The target was a DUF6388 family protein from *Herbaspirillum*, and the binder was an 88-residue minibinder. Every structure and every outcome described here was computed by a model; none was measured in an experiment.

Target sequence: MARFTQQQRNKARERFLAEHPEIKRHIDSITDEYAKNCNSSLEDCRSLETMLAIDDYAEKNGLDDHELFLHYIADSAEEFQRLLAEWRAMIADIDPLKFPAS

Starting design: MELLSIEEILEMLKEAVKDNPKLQALVEAFEKRMERKLSSMSEEERREWEKENGGEMIAFAEMLPLVVENDPEKAERLIEKGGSYFLN

Here is the predicted structure of the unmutated complex.
């Protein structure tokens, strides 16, 4: 069950990078190294490295990486709250001790 | 079919981690999750999933050997987060 299209995910990643120019410079630098070794587009390689950068940023700041990603997916505060509630409900169904209902 | 089959991609991942038992276990877990997800899909749903995710899956398989060689801890994160990312 895919939650988001590739276009939605790319938009979120670009929003993250726009807010973090130092991370963007790093991603740009390492993405160039993959260009010679991949049949894949640079955009796909960039997407994966950005996903890892979001995870690293969340960890360093005491945030949940998926919830941080949803912040960048959403186009409004209302949409963010809806996506967040859906995600928390899904995780509580799998592991209720980890994500208790409020 | 856009580029590579999912089976070919999984074989690339296994080859990339063949000398690292911890990463092998992570790739095996990824494979089991992928097989469960694909088995729950109709043929049309699978084609749509491949359209939305196939390029990133191929990039994952091509990047992993380089990451394993240079930074095994990053490779571990890539396999774990790739699983959550592609399969949620």
């Amino acid at each position: 069950m895919a939650r988001f299209t590739q276009q939605q995910r790319n938009k979120a990643r670009e929003r993250f990078l726009a807010e973090h120019p130092e991370i963007k410079r790093h991603i740009d630098s390492i993405t160039d190294e993959y260009a010679k070794n991949c049949n894949s587009s640079l955009e796909d390689c960039r997407s994966l490295e950005t996903m890892l950068a979001i995870d690293d940023y969340a960890e360093k700041n005491g945030l949940d990486d998926h919830e941080l990603f949803l912040h960048y997916i959403a186009d409004s505060a209302e949409e963010f709250q809806r996506l967040l509630a859906e995600w928390r409900a899904m995780i509580a169904d799998i592991d209720p001790l980890k994500f208790p209902a409020s | 079919m856009e580029l590579l089959s999912i089976e070919e991609i999984l074989e690339m991942l296994k080859e990339a981690v063949k000398d690292n038992p911890k990463l092998q276990a992570l790739v095996e877990a990824f494979e089991k999750r992928m097989e469960r997800k694909l088995s729950s899909m109709s043929e049309e749903e699978r084609r749509e999933w491949e359209k939305e995710n196939g390029g990133e899956m191929i990039a994952f398989a091509e990047m992993l050997p380089l990451v394993v060689e240079n930074d095994p801890e990053k490779a571990e994160r890539l396999i774990e987060k790739g699983g959550s990312y592609f399969l949620n």

The starting design was predicted to sit on the target mainly through its helices 3 and 4. On helix 3, E56 formed salt bridges with target residues R9 and R13, although it also lay close to the like-charged D44. E52 and N53 bonded near the same end of the site, around Q6 and R9. Further along, E62 hydrogen-bonded to S40 and to the backbone of N39 and S40, while M63 and L66 rested on a patch that included Y34, C45 and L48. On helix 4, K74 paired with E49, K81 paired with D55 and D65, L78 covered L52, and Y85 reached R9, R13 and M51. The site therefore combined a basic corner, an acidic edge and an apolar center. Each step below was compared with the best design up to that point, the baseline.

### Step 1: R77K

The predicted outcome of R77K for engagement of the target was an improvement, and the substitution entered the baseline. Binder position 77 lies on helix 4, facing the target's acidic edge. R77 had made only slight contact with L52 and D55, whereas K77 formed a salt bridge with D56. That new charge pairing probably contributed, even though the backbone of A59 lost its hydrogen bond to S40.

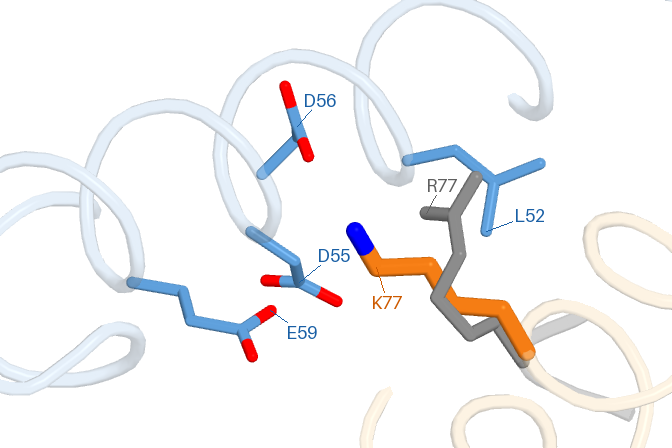
R77K, with the old side chain in gray, the new one in orange and target residues L52, D55, D56 and E59 in blue. In every panel, a dashed line is a polar contact in that particular model; a bond that most other predictions lack is treated as absent in the text.

### Step 2: E45W/K74H

Introduced into the baseline, E45W/K74H was predicted to produce a loss in binding, and it was not kept. On helix 3, E45 had touched M1 of the target; W45 moved to I94. On helix 4, K74 had held a salt bridge with E49 and covered L52. H74 kept a hydrogen bond to E49 but lost the salt bridge and the L52 contact. The weaker charge pairing may have mattered, but the two substitutions were not separated.

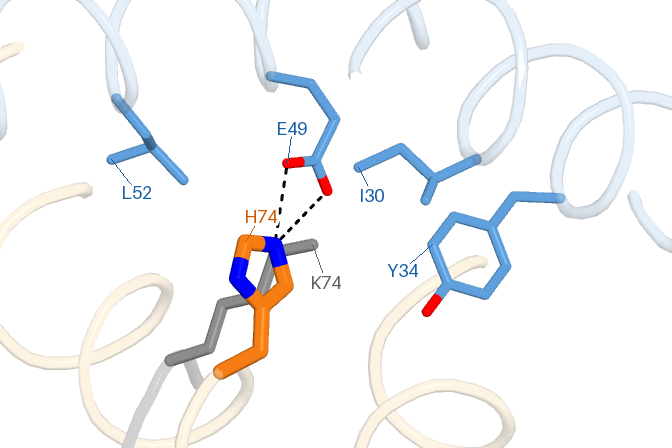
K74H on helix 4, shown with target residues I30, Y34, E49 and L52.

### Step 3: E48D/E56Q

Computed against the baseline, E48D/E56Q came out negative for binding, so the baseline stood. Position 48 had no steady target contact before or after. At position 56, the glutamate's salt bridges with R9 and R13 gave way to hydrogen bonds from Q56 to Q6 and S47. Glutamine is neutral, so it also removed the like-charge proximity to D44. The loss of attraction to two arginines probably outweighed that relief.

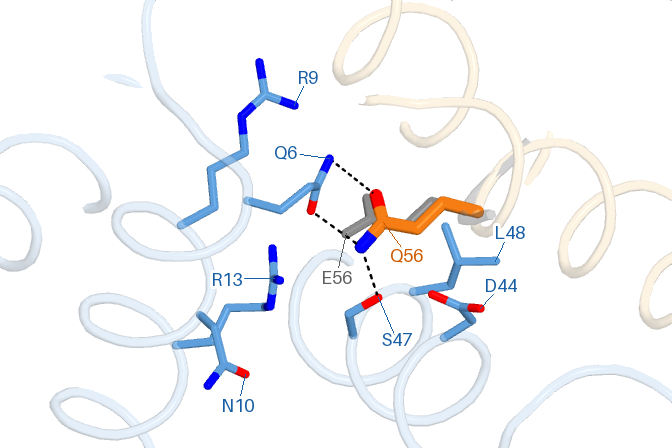
E56Q on helix 3, shown with target residues Q6, R9, R13, D44 and S47.

### Step 4: K74I/K77L

The predicted outcome of K74I/K77L for engagement of the target was a large loss, and the pair was dropped. Both lysines sat on helix 4, where K74 paired with E49 and K77 with D56. Isoleucine and leucine carry no charge and could not replace either salt bridge. The model did not settle on a reliable pose, so new contacts could not be read, nor could the two losses be weighed separately.

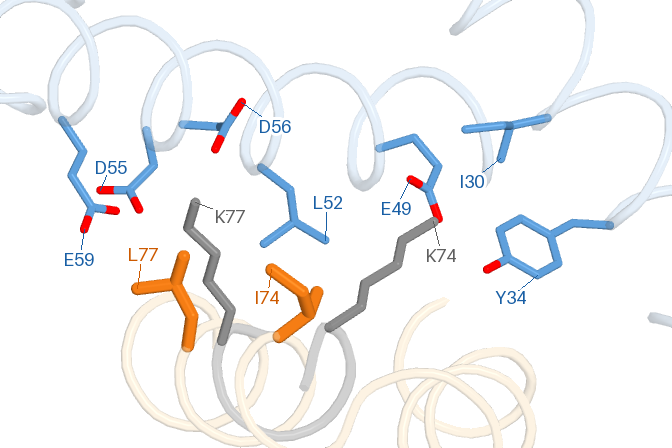
K74I and K77L on helix 4, shown with target residues E49, L52, D55 and D56.

### Step 5: I6A/K77R

Introduced into the baseline, I6A/K77R was predicted to produce no clear net change in binding, and the baseline was retained. I6, on helix 1, had no steady target contact, and neither did A6. Position 77 returned to the arginine of the starting design, but R77 now paired with D55, where K77 had paired with D56. Both side chains are positively charged, which may explain the similar result. It also left the advantage of lysine over arginine in some doubt.

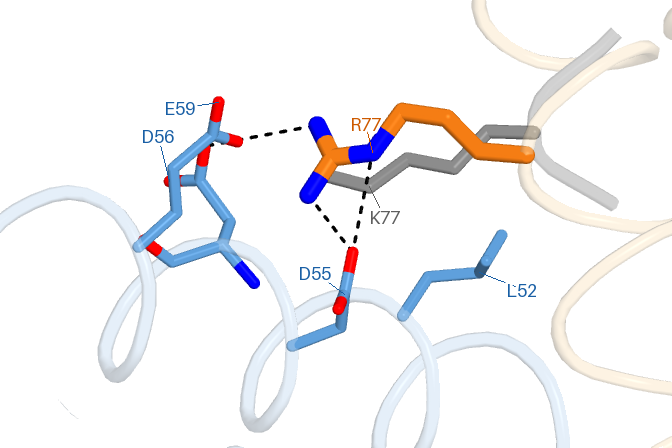
K77R on helix 4, shown with target residues L52, D55, D56 and E59.

### Step 6: A59N/Y85I

Computed against the baseline, A59N/Y85I was strongly negative for binding and was set aside. On helix 3, N59 kept the contacts of A59 with D44 and C45 and added a hydrogen bond to S40. On helix 4, Y85 had hydrogen-bonded to D55 and to the backbone of M51 and L52; I85 kept only its contact with M51. Isoleucine has no polar group to replace those bonds, a likely part of the loss, though the larger N59 was not tested alone.

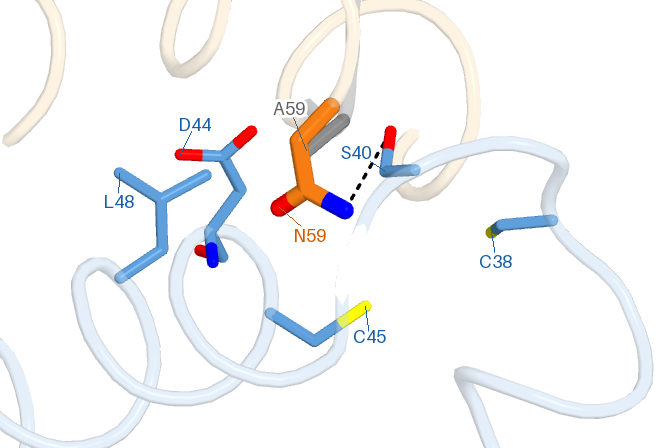
A59N on helix 3, shown with target residues C38, S40, D44, C45 and L48.

### Step 7: A59Y/Y85H

The predicted outcome of A59Y/Y85H for engagement of the target was a large loss, and neither substitution was carried forward. A59 was a small residue against D44 and C45, and tyrosine is far bulkier. At the same time, histidine replaced the tyrosine that had bonded to D55 and the M51 and L52 backbone. No dependable pose emerged. Crowding at position 59 is a plausible cause, but the change at 85 could have contributed as much.

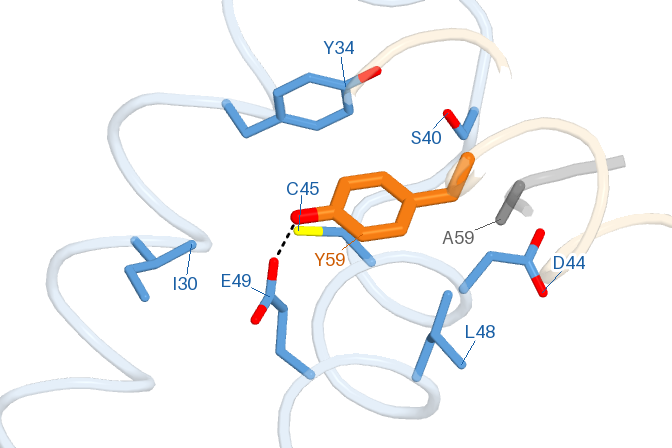
A59Y on helix 3, shown with target residues S40, D44, C45 and L48.

### Step 8: L66F/K77N

Introduced into the baseline, L66F/K77N was predicted to produce a large loss in binding, and it was rejected. On helix 3, F66 kept the contact of L66 with Y34 and added N37. On helix 4, the neutral N77 lost the salt bridge with D56 and only brushed L52. The whole pose also shifted, and Y85 lost contacts with M51 and D55. The missing charge probably hurt, but the effect of phenylalanine remained unresolved.

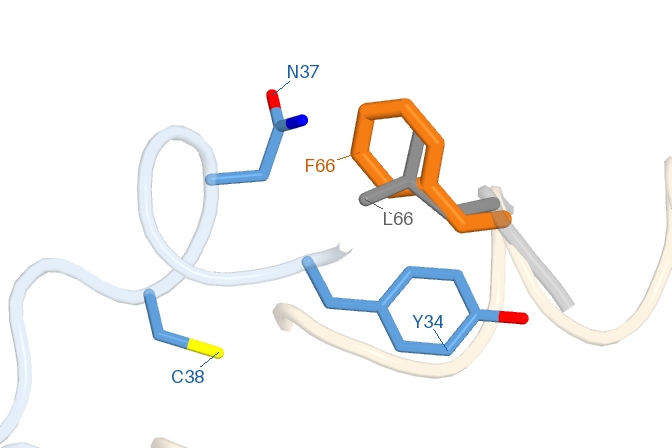
L66F on helix 3, shown with target residues Y34, N37 and C38.

### Step 9: L66N/K77Y

Computed against the baseline, L66N/K77Y was strongly negative for binding, and the baseline was unchanged. Asparagine put a polar group where L66 had covered the aromatic Y34, and tyrosine removed the positive charge that had paired with D56. Either change could plausibly have weakened the interface. With no trustworthy pose, the contacts could not assign the loss to one or the other.

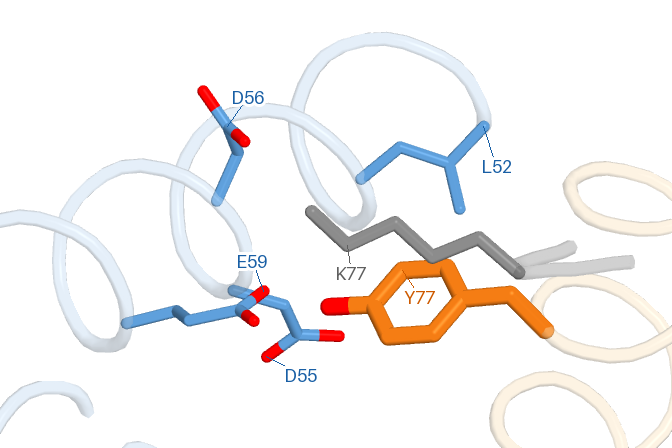
K77Y on helix 4, shown with target residues L52, D55, D56 and E59.

### Step 10: E62V/L66I

The predicted outcome of E62V/L66I for engagement of the target was a loss, so the pair was not retained. E62, on helix 3, had hydrogen-bonded to S40 and to the backbone of N39 and S40. V62 still touched C38 and S40 but made none of those bonds. I66 kept the contact with Y34. The contacts thus pointed toward the lost polar group at 62, without excluding a cost from isoleucine.

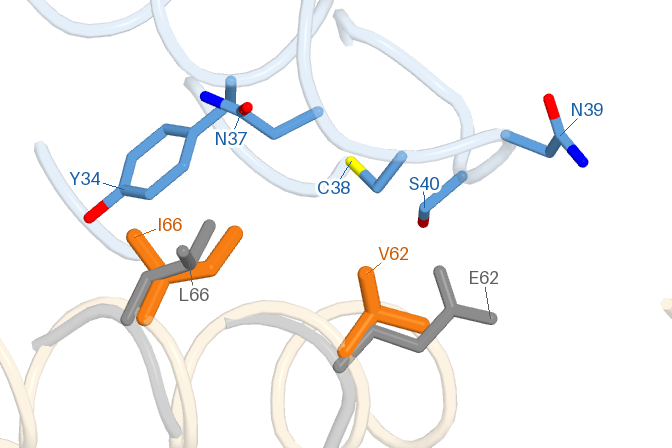
E62V and L66I on helix 3, shown with target residues Y34, C38, N39 and S40.

### Step 11: M63Q/L66Y

Introduced into the baseline, M63Q/L66Y was predicted to produce a large loss in binding, and it was discarded. M63 had covered Y34, C45, L48 and E49 from helix 3; Q63 kept only Y34. Y66 gave up Y34 for slight contact with N37. Replacing apolar side chains with more polar ones probably weakened the center of the interface, and new hydrogen bonds from E56 to S47 and from the A59 backbone to S40 did not make up for it.

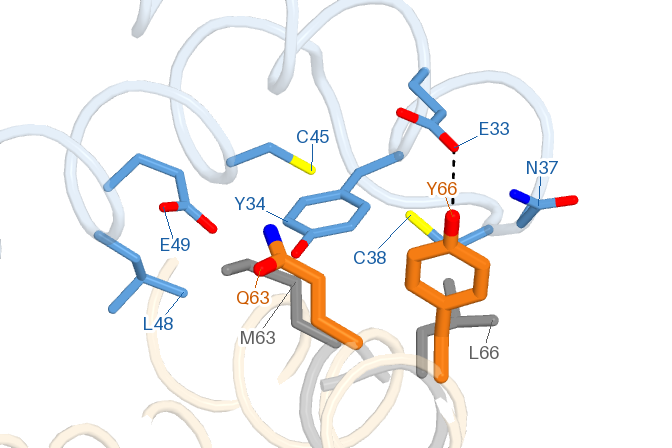
M63Q and L66Y on helix 3, shown with target residues Y34, N37, C45, L48 and E49.

### Step 12: M63F

Computed against the baseline, M63F was strongly negative for binding, and methionine stayed. As a single substitution, it isolated the effect of position 63. F63 kept Y34 and E49 but lost C45 and L48, and F86 of the binder also lost L48. Phenylalanine is apolar too, so hydrophobicity alone was not enough; its bulky, rigid ring probably suited this spot less well than methionine's flexible chain.

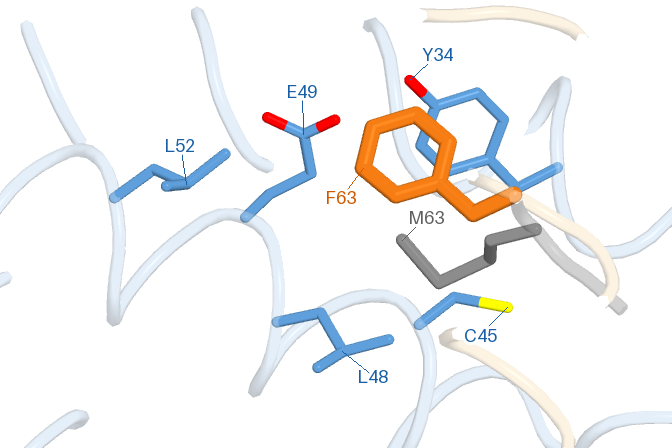
M63F on helix 3, shown with target residues Y34, C45, L48 and E49.

### Step 13: E62D/K81M

The predicted outcome of E62D/K81M for engagement of the target was an improvement, and both substitutions entered the baseline. On helix 3, the shorter D62 kept its hydrogen bonds to S40 and the S40 backbone but lost N39. On helix 4, K81 had paired with D65 and touched D55; M81 instead covered L48, M51 and L52. The added apolar contact was a likely benefit. Y85 also moved from M51 and D55 toward R9 and R13, and the pair was not split to show which substitution mattered more.

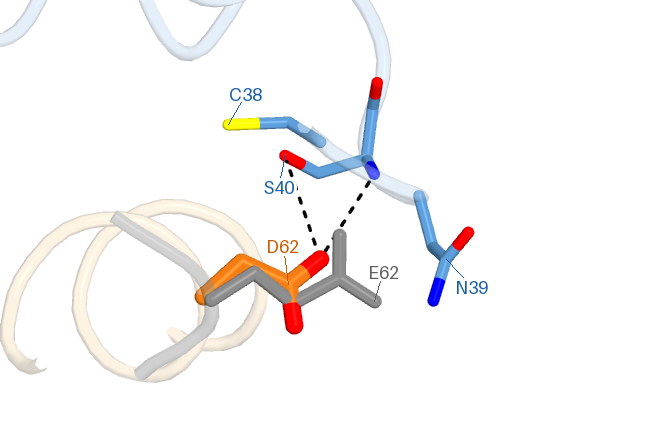
E62D on helix 3, shown with target residues C38, N39 and S40.

### Step 14: Q24K/M34A

Introduced into the baseline, Q24K/M34A was predicted to produce no clear net change in binding, and it was not adopted. Both positions lie on helix 2, and neither had a steady target contact before or after. D62 lost its packing against S40, but the contacts offered no strong reason for any change in binding.

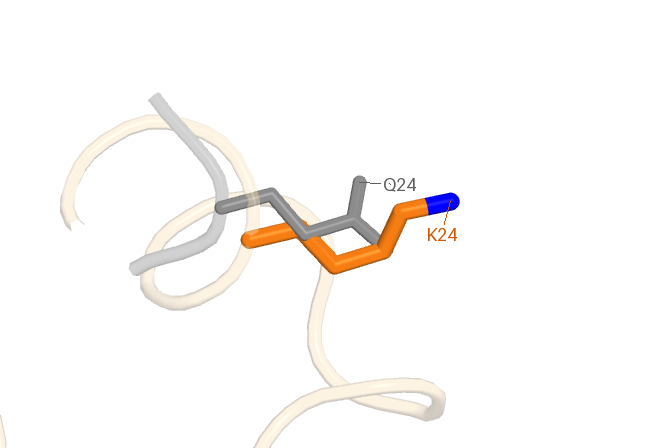
Q24K on helix 2, with no target residue close enough to be drawn.

### Step 15: L66Q/F86I

Computed against the baseline, L66Q/F86I was strongly negative for binding, and it was not carried forward. Q66 still touched Y34, but with a polar side chain. On helix 4, F86 had only grazed L48, and I86 made no steady contact. D62 also lost its hydrogen bond and packing to S40. The polar group at 66 may have been unfavorable, though F86I could not be ruled out.

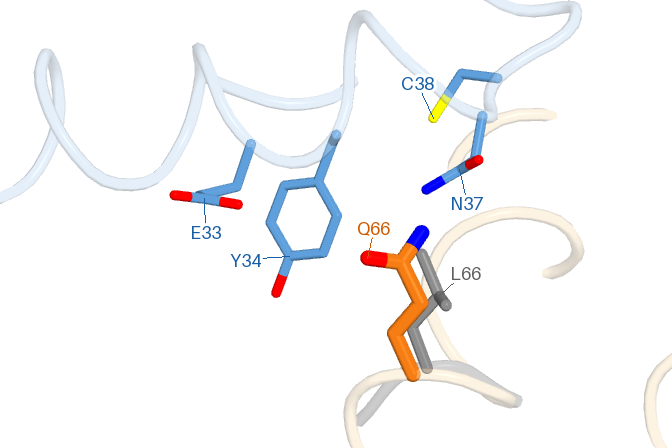
L66Q on helix 3, shown with target residues E33, Y34, N37 and C38.

### Step 16: R33K/E80N

The predicted outcome of R33K/E80N for engagement of the target was no clear change, and the baseline remained as it was. R33, on helix 2, and E80, on helix 4, had no steady target contacts, and neither did their replacements. That absence fits the flat result.

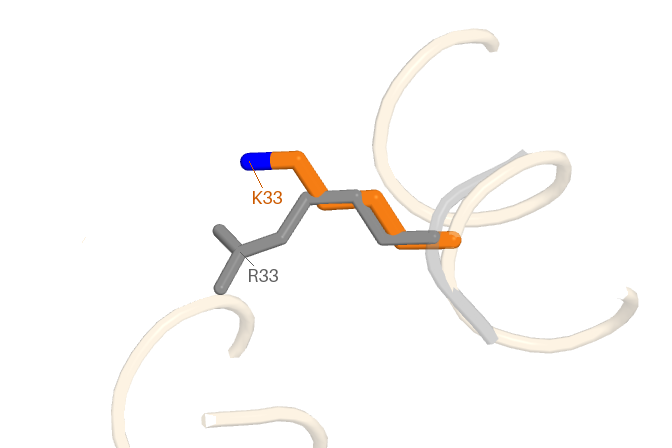
R33K on helix 2, with no target residue close enough to be drawn.

### The final design

The best design was the one reached at Step 13, carrying R77K, E62D and K81M. It was predicted to bind far better than the starting design, with a confident modelled interface.

Final design: MELLSIEEILEMLKEAVKDNPKLQALVEAFEKRMERKLSSMSEEERREWEKENGGEMIAFADMLPLVVENDPEKAEKLIEMGGSYFLN

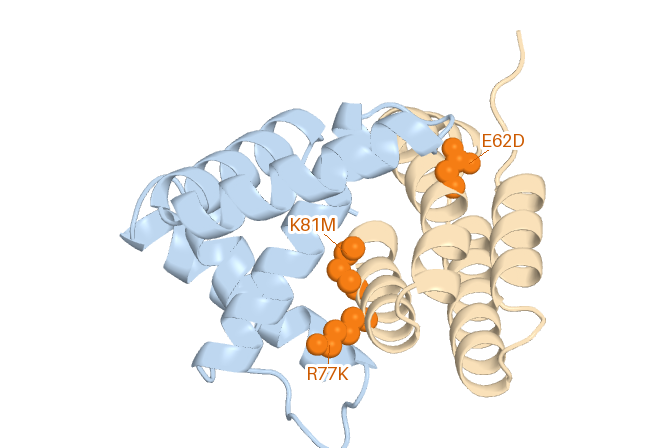
The whole final complex, with the target in pale blue, the binder in pale orange and the side chains that differ from the start as orange spheres.

### What this target favored

The predictions favored a binder that matched three kinds of surface. At the basic corner, R9 and R13 favored an acid at position 56, since neutral glutamine came with a loss, albeit alongside E48D. Y85 served the same corner in the final design; isoleucine and histidine there both accompanied large losses, each paired with a change at A59. Keeping 59 small looked prudent, but was not proven.

At the acidic edge, E49, D55 and D56 favored positive charge at positions 74 and 77. Lysine and arginine were both tolerated at 77, while leucine, asparagine and tyrosine all appeared in much weaker designs. Near S40, position 62 favored a short acidic side chain that could hydrogen-bond, and valine was a poor substitute in its pair.

The apolar center, around Y34, C45, L48, M51 and L52, gave the clearest single result: M63 was preferred to phenylalanine. Leucine was the safest choice at 66, where every alternative lost, though always with a partner substitution. Methionine at 81 fitted this surface well, with its credit shared with E62D. The predictions therefore advised against removing charges that face opposite charges, placing polar groups over the apolar center, or assuming that a larger hydrophobic residue would fit better. Changes at positions away from the target made little predicted difference.